A binder for this site has to cover exposed hydrocarbon while accommodating the charges around it. The target is an rRNA methylase from the archaeal class Methanopyri, possibly just one domain of it. Its mostly helical site sets isoleucine, alanine, methionine and leucine beside a loop histidine and several acidic and basic side chains. The starting binder is a 79-residue helical minibinder. Every structure and every effect on binding described here comes from computation, with no experiment behind it.

Target sequence: MDVRVVLVEPKYDGNIGHVARVMKNFGVKELFLVRPRSELGEVAIARAMHALDLLENAVIVNTLEEAIEDVEAAIATTAVLASTPARNPMMPWEVREAFSDYEKIAVVFGPEDRGLRTWEVELCDATLHIPTSEEYRSMNLSHSVAVVLYELKKMEYVPERYGRAATKREKEVLVKSLDDLMKALNFDSTRRENVCTTFRRFLARARCTDKEIKALLWIFEKAKRRVLGVKRRN

Starting binder sequence: SELEELFQEVRRRLYRAVKTFPDEDLDEVEEVFEELVEELQRLRRELRAGADPEEIEQRMIQAYRDFLAFLDRMEAKNQ

A model of the two together, with the target as the first chain:
């Protein structure tokens, strides 16, 4: 999934530079600036440095519509909790799954001093709120971008050897494999059901990975084949 | 203006450096460029405080030229 960062009327070029650096950390390459309130000067360059290419390739447009017209969905960020169902925001940890089938999305951030206006939010397909301590609710623009981009990109940079959290379906495949092995060992259905229930509960607590499921599945299938091979000889 | 021309030249050369320099050298370029930015900010504060505009401009020009000379050395190192 390709992610576009859209900054609406950003006030300080230094924050734009910081945003570019954050974008590079997460492999996000498209930066759109809607009516930026300052030129990209020395401060922006200094803050971006290793990500200067993202600043040089940034697209400057006059309207938010122009920044989001070619994406499949636009997500507005807001500091305001909605008082109506139409504005009920997503939390940062919800966005990756919600848009997992999309090829290109935009995440839209308002200016440092006011956030997005209601009509700017209404142009977007969803809203997102980063929950913060009630004692201090404002967040630096680049920090807001980092939170959202991390949540969108976090699964892309996990080393393959670590695996990901196993799905409910993958765990059930393993439970089924154990049941099949117990059938091959001539266990009755009551005994098998009790063991499978225990094993299912164990897997739920273990927080196992897809790699761990795969490894155990191999062992149970191997054992089943050996047991069936012994039966055939006899 | 000469200042704008120098800024655009620095910007172009930094863009090239990002594409061609190893990260270690870019880290050094970043540090030295931050020193330039701090100096320019000091000079802008002096101007607002009533310093001679012509003198401030010449000092800004020299600061940019010193940085370009630094970039010349870094580019020679990376050839």
């Amino acid at each position: 999934m390709d992610v576009r960062v859209v900054l609406v009327e950003p006030k300080y070029d230094g924050n734009i530079g910081h945003v570019a650096r954050v974008m590079k950390n997460f492999g996000v390459k498209e930066l759109f600036l809607v009516r930026p309130r300052s030129e990209l000067g020395e401060v922006a360059i200094a803050r971006a440095m290793h990500a200067l290419d993202l600043l040089e390739n940034a697209v400057i447009v006059n309207t938010l519509e122009e920044a989001i017209e070619d994406v499949e969905a636009a997500i507005a960020t807001t500091a305001v909790l909605a008082s109506t169902p139409a504005r009920n925001p997503m939390m940062p940890w919800e966005v990756r799954e919600a848009f997992s089938d999309y090829e290109k999305i935009a995440v839209v951030f308002g200016p440092e001093d006011r956030g997005l206006r209601t009509w700017e939010v209404e142009l977007c397909d969803a809203t997102l709120h980063i929950p913060t301590s009630e004692e201090y609710r404002s967040m630096n623009l680049s920090h807001s971008v980092a939170v959202v981009l991390y949540e969108l990109k976090k699964m892309e940079y996990v080393p393959e050897r670590y695996g990901r959290a196993a799905t409910k379906r993958e765990k059930e495949v393993l439970v089924k494999s154990l049941d099949d092995l117990m059938k091959a060992l001539n266990f009755d259905s009551t005994r098998r059901e009790n063991v499978c229930t225990t094993f299912r509960r164990f897997l739920a607590r273990a927080r196992c990975t897809d790699k761990e499921i795969k490894a155990l599945l191999w062992i149970f299938e191997k054992a089943k084949r050996r047991v069936l091979g012994v039966k055939r000889r006899n | 203006s000469e200042l704008e021309e120098l800024f655009q030249e620095v910007r172009r050369r930094l863009y090239r450096a990002v594409k061609t320099f190893p990260d270690e050298d870019l880290d050094e370029v970043e540090e030295v460029f931050e020193e330039l930015v701090e100096e320019l900010q000091r000079l802008r504060r002096e101007l607002r405080a009533g310093a001679d505009p012509e003198e401030i401009e010449q000092r800004m020009i020299q600061a940019y030229r010193d940085f370009l000379a630094f970039l010349d050395r870094m580019e020679a190192k990376n050839q």

In the starting model, the binder's first helix lays Phe7 against the target's Gly41, Glu42 and Ile45, Leu14 against Met49, Tyr15 against Asp53 and Glu56, and Val18 against Leu52. Binder Arg11 lies along target Ile45 and forms a salt bridge with Glu56.

On the binder's second helix, Leu26 touches target His50 and Asp27 hydrogen-bonds to it. Binder Glu30 pairs with target Arg21 and leans on Met49, while Phe33 spans the target's Glu42, Ile45, Ala46 and Met49. The binder's Val37, Leu40 and Arg44 gather around target Glu42, the arginine forming a salt bridge. This sequence is the current lead at the outset, and all substitutions are in the binder.

If the binder is edited by Asp27Glu/Glu34Asp, it is predicted to bind the target about as strongly as before. Both substitutions preserve the negative charge and change only its reach. The longer Glu27 gives up the hydrogen bond to target His50 and finds no lasting partner. Position 34, which only grazes the target's Ala46 and Arg47 as glutamate, grazes Ala46 alone as aspartate. Binder Val18 also slips off target Leu52. These contacts appear dispensable here, and the current lead stays.

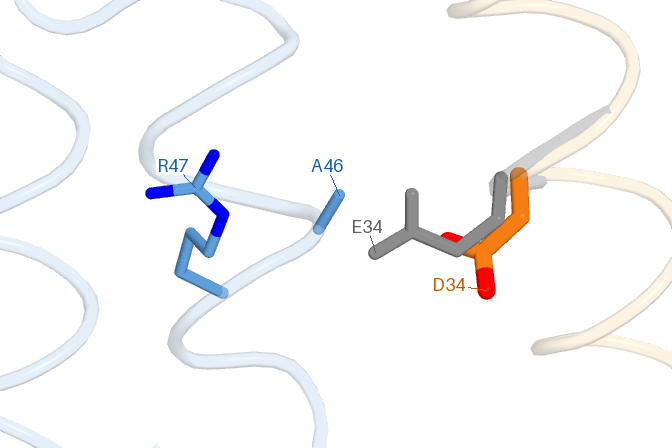
Glu34Asp beside target Ala46 and Arg47, with the old side chain in gray, the new one in orange and the target's residues in blue. Throughout, dashed lines are the polar contacts of just the one model drawn; the discussion ignores those that don't recur across predictions.

Following Leu26Gly/Phe33Leu, predicted binding to the target is reduced. Glycine has no side chain to set against target His50 and only brushes Met49. Leu33 still reaches the target's Ile45 and Ala46, but no longer Glu42 or Met49. Binder Val18 shifts from target Leu52 to Met49 and His50, and Asp27 loses its hydrogen bond. Thinner nonpolar coverage is a plausible cause, as is glycine's tendency to loosen a helix, but the two substitutions cannot be judged separately. Neither is kept.

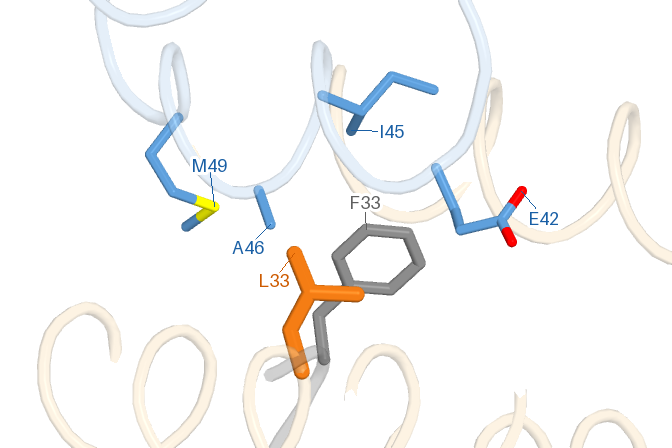
Phe33Leu with target Glu42, Ile45, Ala46 and Met49.

The modelled interaction made by the Asp27Trp variant loses strength against the current lead. The hydrogen bond to target His50 disappears, and the indole makes no persistent contact in its place. That bond is also absent from the Glu27 design at no evident cost, so its loss is an incomplete explanation. This position on the second helix may tolerate an acidic side chain better than a bulky aromatic one. Asp27 stays.

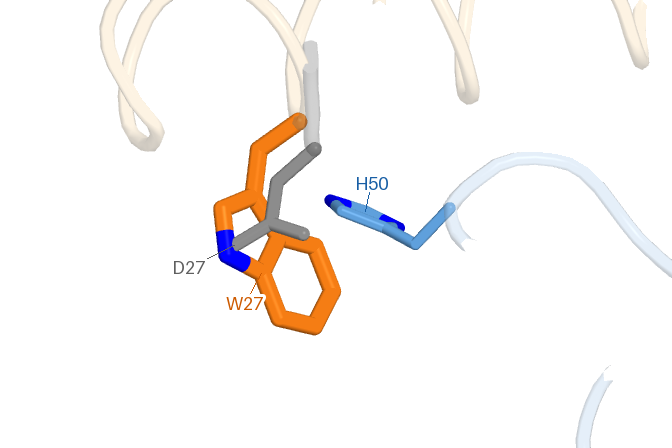
Asp27Trp next to target His50.

Note: Tyr64Phe is expected to weaken the complex with the target severely. Tyr64 sits on the binder's third helix and makes only glancing contact with target Glu42, yet without its hydroxyl the binder can no longer be placed on the target with confidence. So slight a contact does not explain so large an effect. The hydroxyl might support the binder's own fold or the polar surroundings of Glu42, but that is conjecture. The tyrosine is retained.

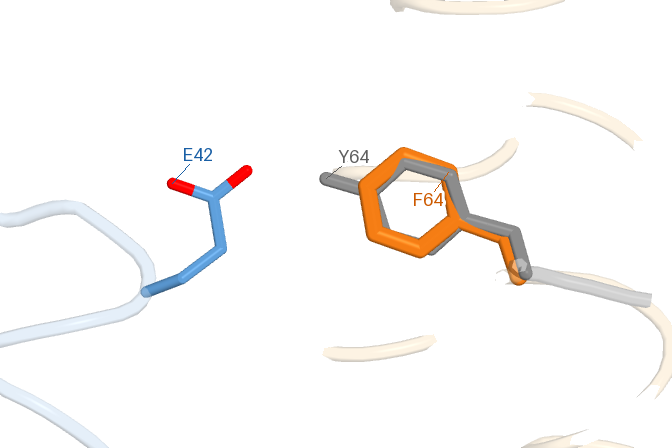
Tyr64Phe near target Glu42, with the variant laid onto the earlier design's pose.

Carrying Phe33Lys, the binder is predicted to be greatly impaired in binding relative to the current lead. No reliable bound arrangement emerges, so there are no new contacts to read. The original phenylalanine covers the target's Ile45, Ala46 and Met49 as well as touching Glu42. A lysine there would probably have to shed water from its charged amine against a largely nonpolar surface, a cost that the nearby glutamate seems unable to repay. The substitution is dropped.

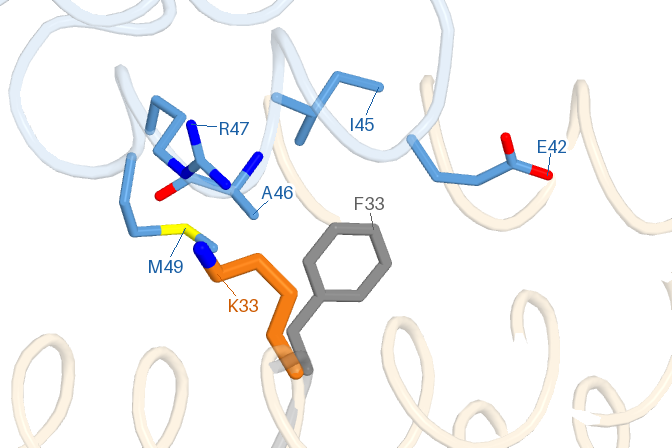
Phe33Lys laid onto the earlier design's pose, with target Glu42, Ile45, Ala46, Arg47 and Met49.

With Asp23Val, the binder is expected to hold the target about as strongly as the current lead does. Aspartate and valine both merely skim target His50 from the binder's second helix. Exchanging a charge for a small branched hydrocarbon apparently matters little at such a marginal contact, and the current lead is unchanged.

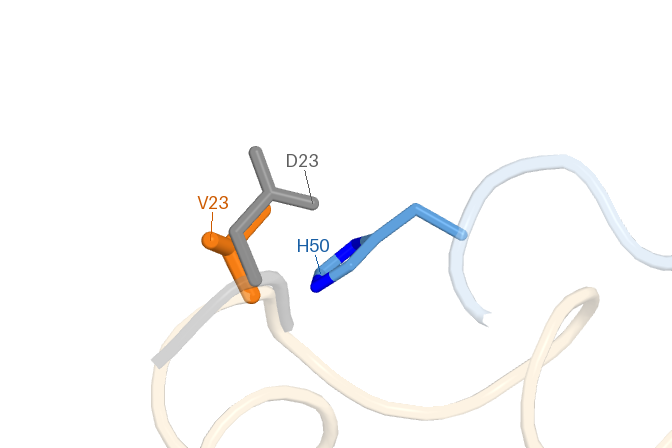
Asp23Val beside target His50.

Following Glu30Trp, computed binding is essentially unaltered. The salt bridge to target Arg21 is gone, while the indole keeps contact with Met49 and extends to Ile45. Nearby, binder Phe33 loses touch with target Met49, and Asp27 no longer bonds to His50. Added nonpolar contact may roughly offset these losses, which suggests that the Arg21 salt bridge is replaceable. Glu30 remains in the current lead.

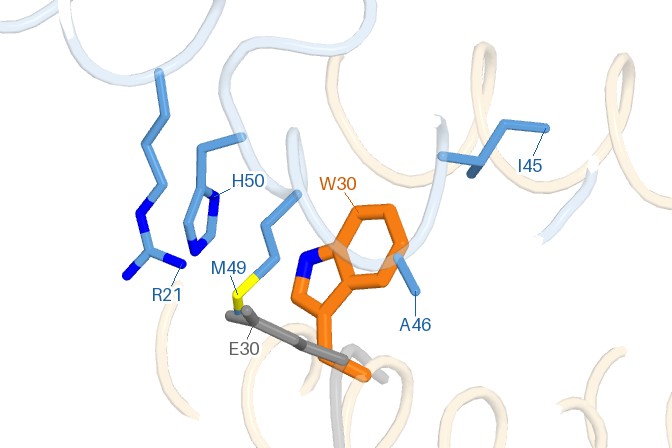
Glu30Trp among target Arg21, Ile45, Ala46, Met49 and His50.

The Arg11Val/Glu34Asp variant makes a predicted interaction that is weaker than the current lead's. Valine still touches target Ile45 but has neither the length nor the charge to engage Glu56. Asp34 again just grazes target Ala46, and binder Leu40 comes away from Glu42. Since Glu34Asp also appears in an earlier design with no net effect, losing the arginine is the likelier cause, although Arg11Val is not tested alone. Both substitutions are set aside.

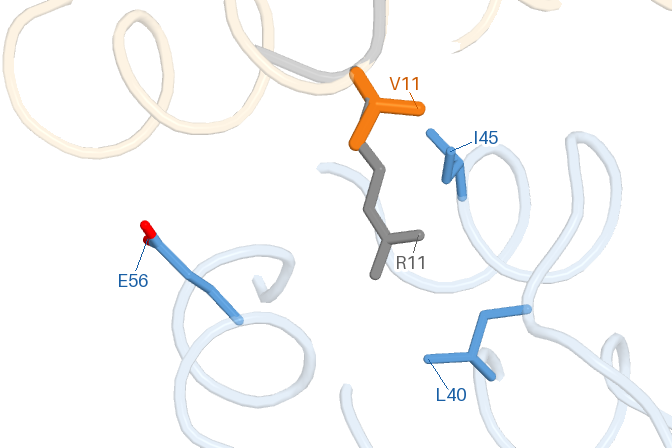
Arg11Val with target Leu40, Ile45 and Glu56.

Note: Leu14Val is expected to leave the complex about as stable as it was. The shorter side chain still reaches target Met49 from the first helix, so either aliphatic residue seems adequate. The hydrogen bond from binder Asp27 to target His50 lapses once more without an apparent penalty. The current lead keeps Leu14.

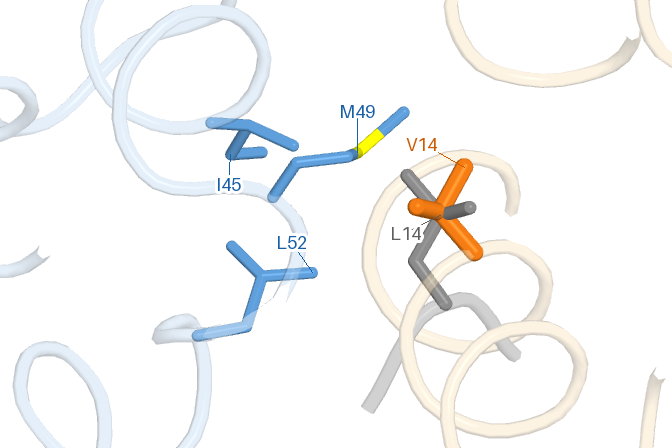
Leu14Val facing target Ile45, Met49 and Leu52.

Carrying Leu26Phe, the binder is improved in predicted binding over the current lead. Where leucine meets only target His50, phenylalanine lies against both Met49 and His50, and binder Val18 now contacts His50 too. A flat aromatic ring suits methionine's polarizable sulfur and histidine's imidazole, so fuller coverage of this loop probably accounts for the gain. That reading also fits the poorer prediction for the design containing Gly26. The Phe26 design becomes the current lead.

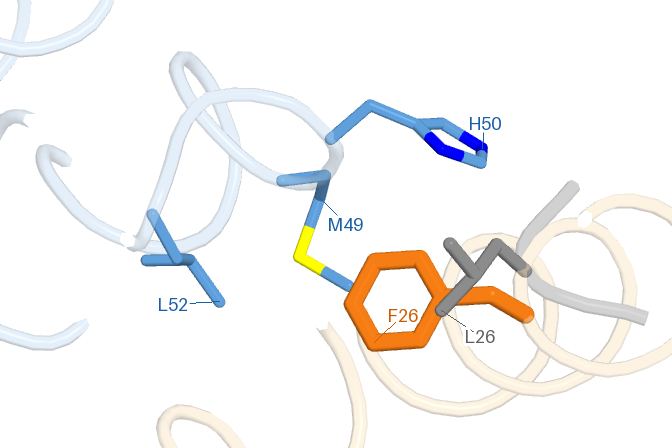
Leu26Phe with target Met49, His50 and Leu52.

If this new lead is edited by Val18Gln/Phe33Met, it is predicted to bind the target more strongly. Val18 offers only nonpolar contact, to the target's His50 and Leu52. Glutamine leaves Leu52, lies against His50 and Asp53, and hydrogen-bonds to both the His50 backbone and Asp53. Met33 covers the same target residues as the phenylalanine: Glu42, Ile45, Ala46 and Met49.

Elsewhere, binder Arg11 regains its contact and salt bridge with target Glu56, and Leu14 its contact with Met49, all absent from the model of the Phe26 lead. A salt bridge from binder Lys19 to Glu56 is lost. The glutamine's hydrogen bonds are an attractive explanation, but a better fit of the flexible methionine or the shifts along the first helix could contribute as well. The substitutions are carried forward as a pair, with neither singled out.

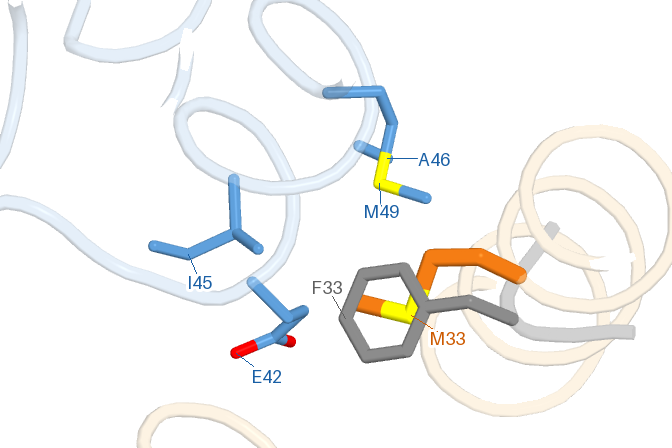
Phe33Met against target Glu42, Ile45, Ala46 and Met49.

Following Ala17Asn, modelled binding is enhanced. Neither alanine nor asparagine at this first-helix position makes a sustained contact with the target, so the contacts leave the gain unexplained. An indirect influence on neighboring Gln18 is conceivable but not shown. Asn17 joins Gln18, Phe26 and Met33 in the current lead.

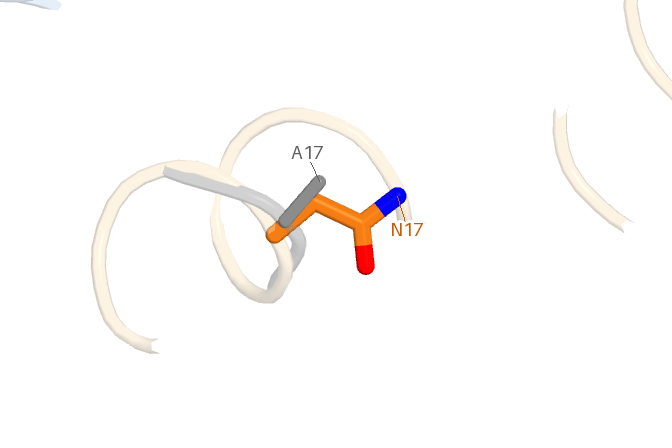
Ala17Asn, with no target residue close enough to be drawn.

The computed interaction of the Arg65Glu variant keeps roughly the strength of the current lead. This third-helix position has no regular partner on the target with either side chain, which is probably why even a charge reversal goes unnoticed. Arg65 stays.

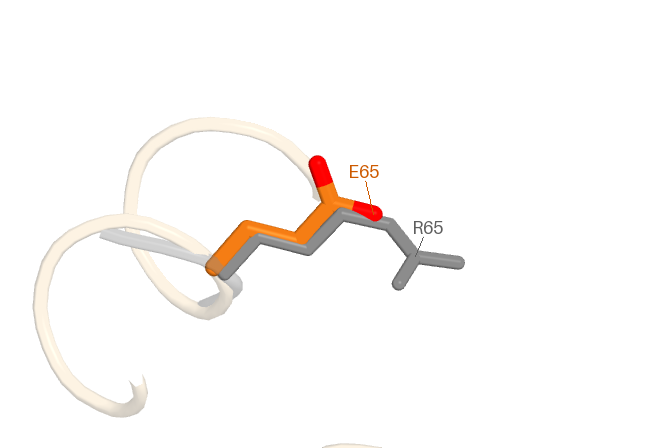
Arg65Glu, with no target residue near enough to show.

Note: Tyr15Thr/Gln58Glu is expected to leave the strength of the complex about the same. In the current lead, Tyr15 stretches across the target's Leu52, Asp53 and Glu56, whereas threonine reaches only Glu56. Position 58, on the third helix, stays clear of the target before and after. Either the ring's extra coverage adds little or the new charge compensates from a distance. The pair is not adopted.

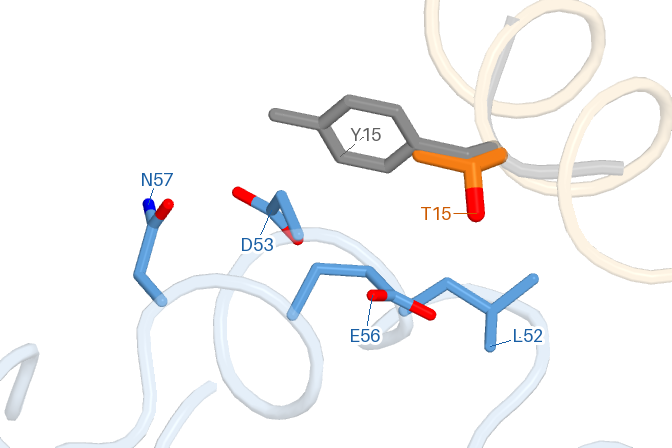
Tyr15Thr with target Leu52, Asp53, Glu56 and Asn57.

Carrying Tyr15Thr/Arg59Lys, the binder is effectively unchanged in predicted binding. Thr15 again keeps target Glu56 and releases Leu52 and Asp53. Lys59 preserves a positive charge on the third helix and, like the arginine, does not settle against the target. The same result with a different companion makes compensation less likely, and the current lead stands.

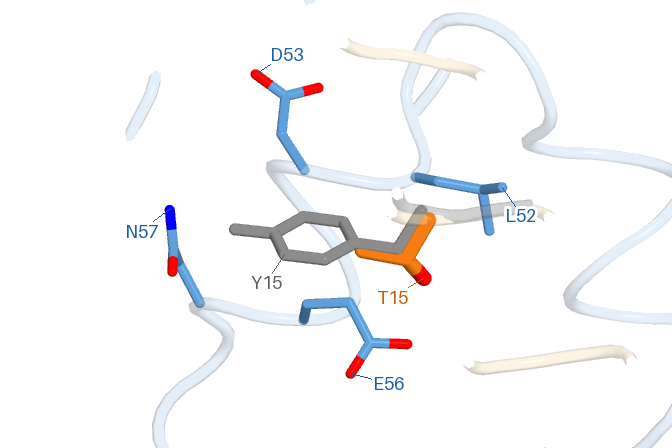
Tyr15Thr from the design that also carries Arg59Lys, beside target Leu52, Asp53, Glu56 and Asn57.

If the current lead is edited by Glu34Ile, it is expected to bind about as strongly. The glutamate's faint contact with the target's Ala46 and Arg47 vanishes, and isoleucine establishes nothing lasting. Despite the nearby arginine, the negative charge at this position seems to contribute little. Glu34 is left in place.

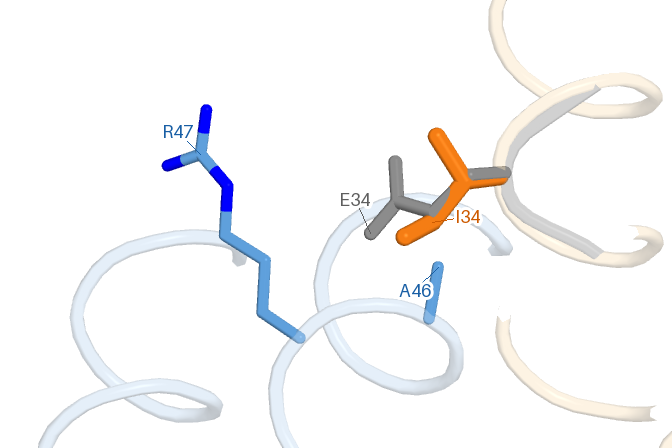
Glu34Ile near target Ala46 and Arg47.

Following Tyr15Thr alone, predicted binding is practically unaltered. Contact once again narrows from the target's Leu52, Asp53 and Glu56 to Glu56 only. With no second substitution to mask a loss, the aromatic ring looks unnecessary in this lead, even though it touches a broad stretch of the target. Threonine brings no advantage either, so Tyr15 stays.

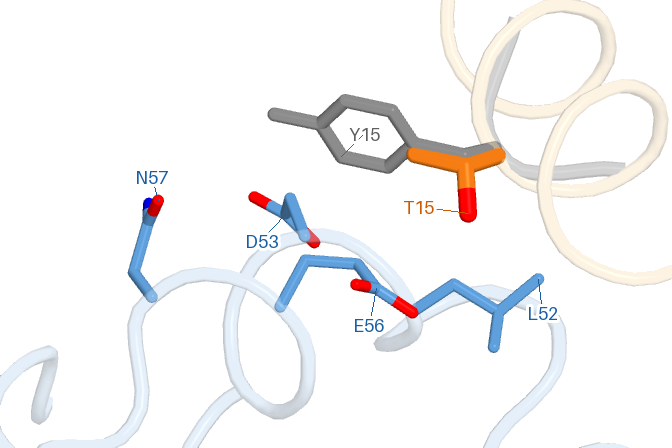
Tyr15Thr as a single substitution, with target Leu52, Asp53, Glu56 and Asn57.

The interaction modelled for the Arg59Lys variant roughly matches that of the current lead. Neither basic side chain engages the target from this third-helix position, and the result agrees with the earlier pairing with Thr15. The substitution is not carried forward.

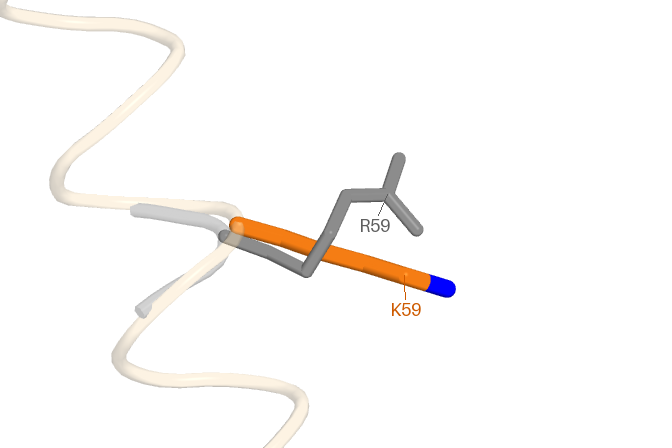
Arg59Lys, with no target residue within drawing range.

The best design overall is Ala17Asn/Val18Gln/Leu26Phe/Phe33Met. It is predicted to bind far better than the starting binder, and its interface is modelled with confidence.

Final binder sequence: SELEELFQEVRRRLYRNQKTFPDEDFDEVEEVMEELVEELQRLRRELRAGADPEEIEQRMIQAYRDFLAFLDRMEAKNQ

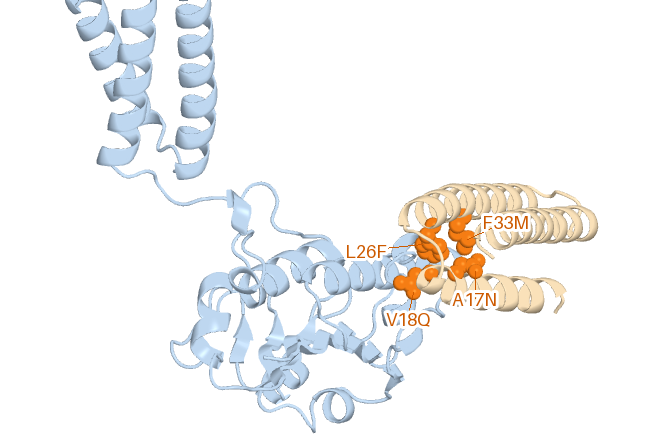
The whole final complex, with the target in pale blue, the binder in pale orange and the side chains that differ from the start as orange spheres.

The predictions favor a binder that covers the target's Ile45, Ala46 and Met49 with uncharged side chains and meets the polar rim with matching partners. Binder position 33 suits a sizable nonpolar residue, methionine or phenylalanine, that spans from target Glu42 to Met49. Position 26 favors an aromatic ring against Met49 and His50, and position 14 accepts leucine or valine. Gln18, hydrogen-bonded to the His50 backbone and Asp53, is favored together with Met33, and Arg11 appears worth keeping for its reach to Glu56. The models also prefer Asn17 and depend heavily on the hydroxyl of Tyr64, for reasons the contacts do not reveal. Binder Phe7, Val37, Leu40 and Arg44 surround target Glu42 in the final model, but none is tested by substitution.

The predictions argue most strongly against lysine at binder position 33 and phenylalanine at 64. They also disfavor tryptophan at 27, shrinking 26 and 33 together, and probably a short nonpolar residue at 11. Positions 15, 23, 30, 34, 58, 59 and 65 accept the substitutions tried with little change in predicted binding.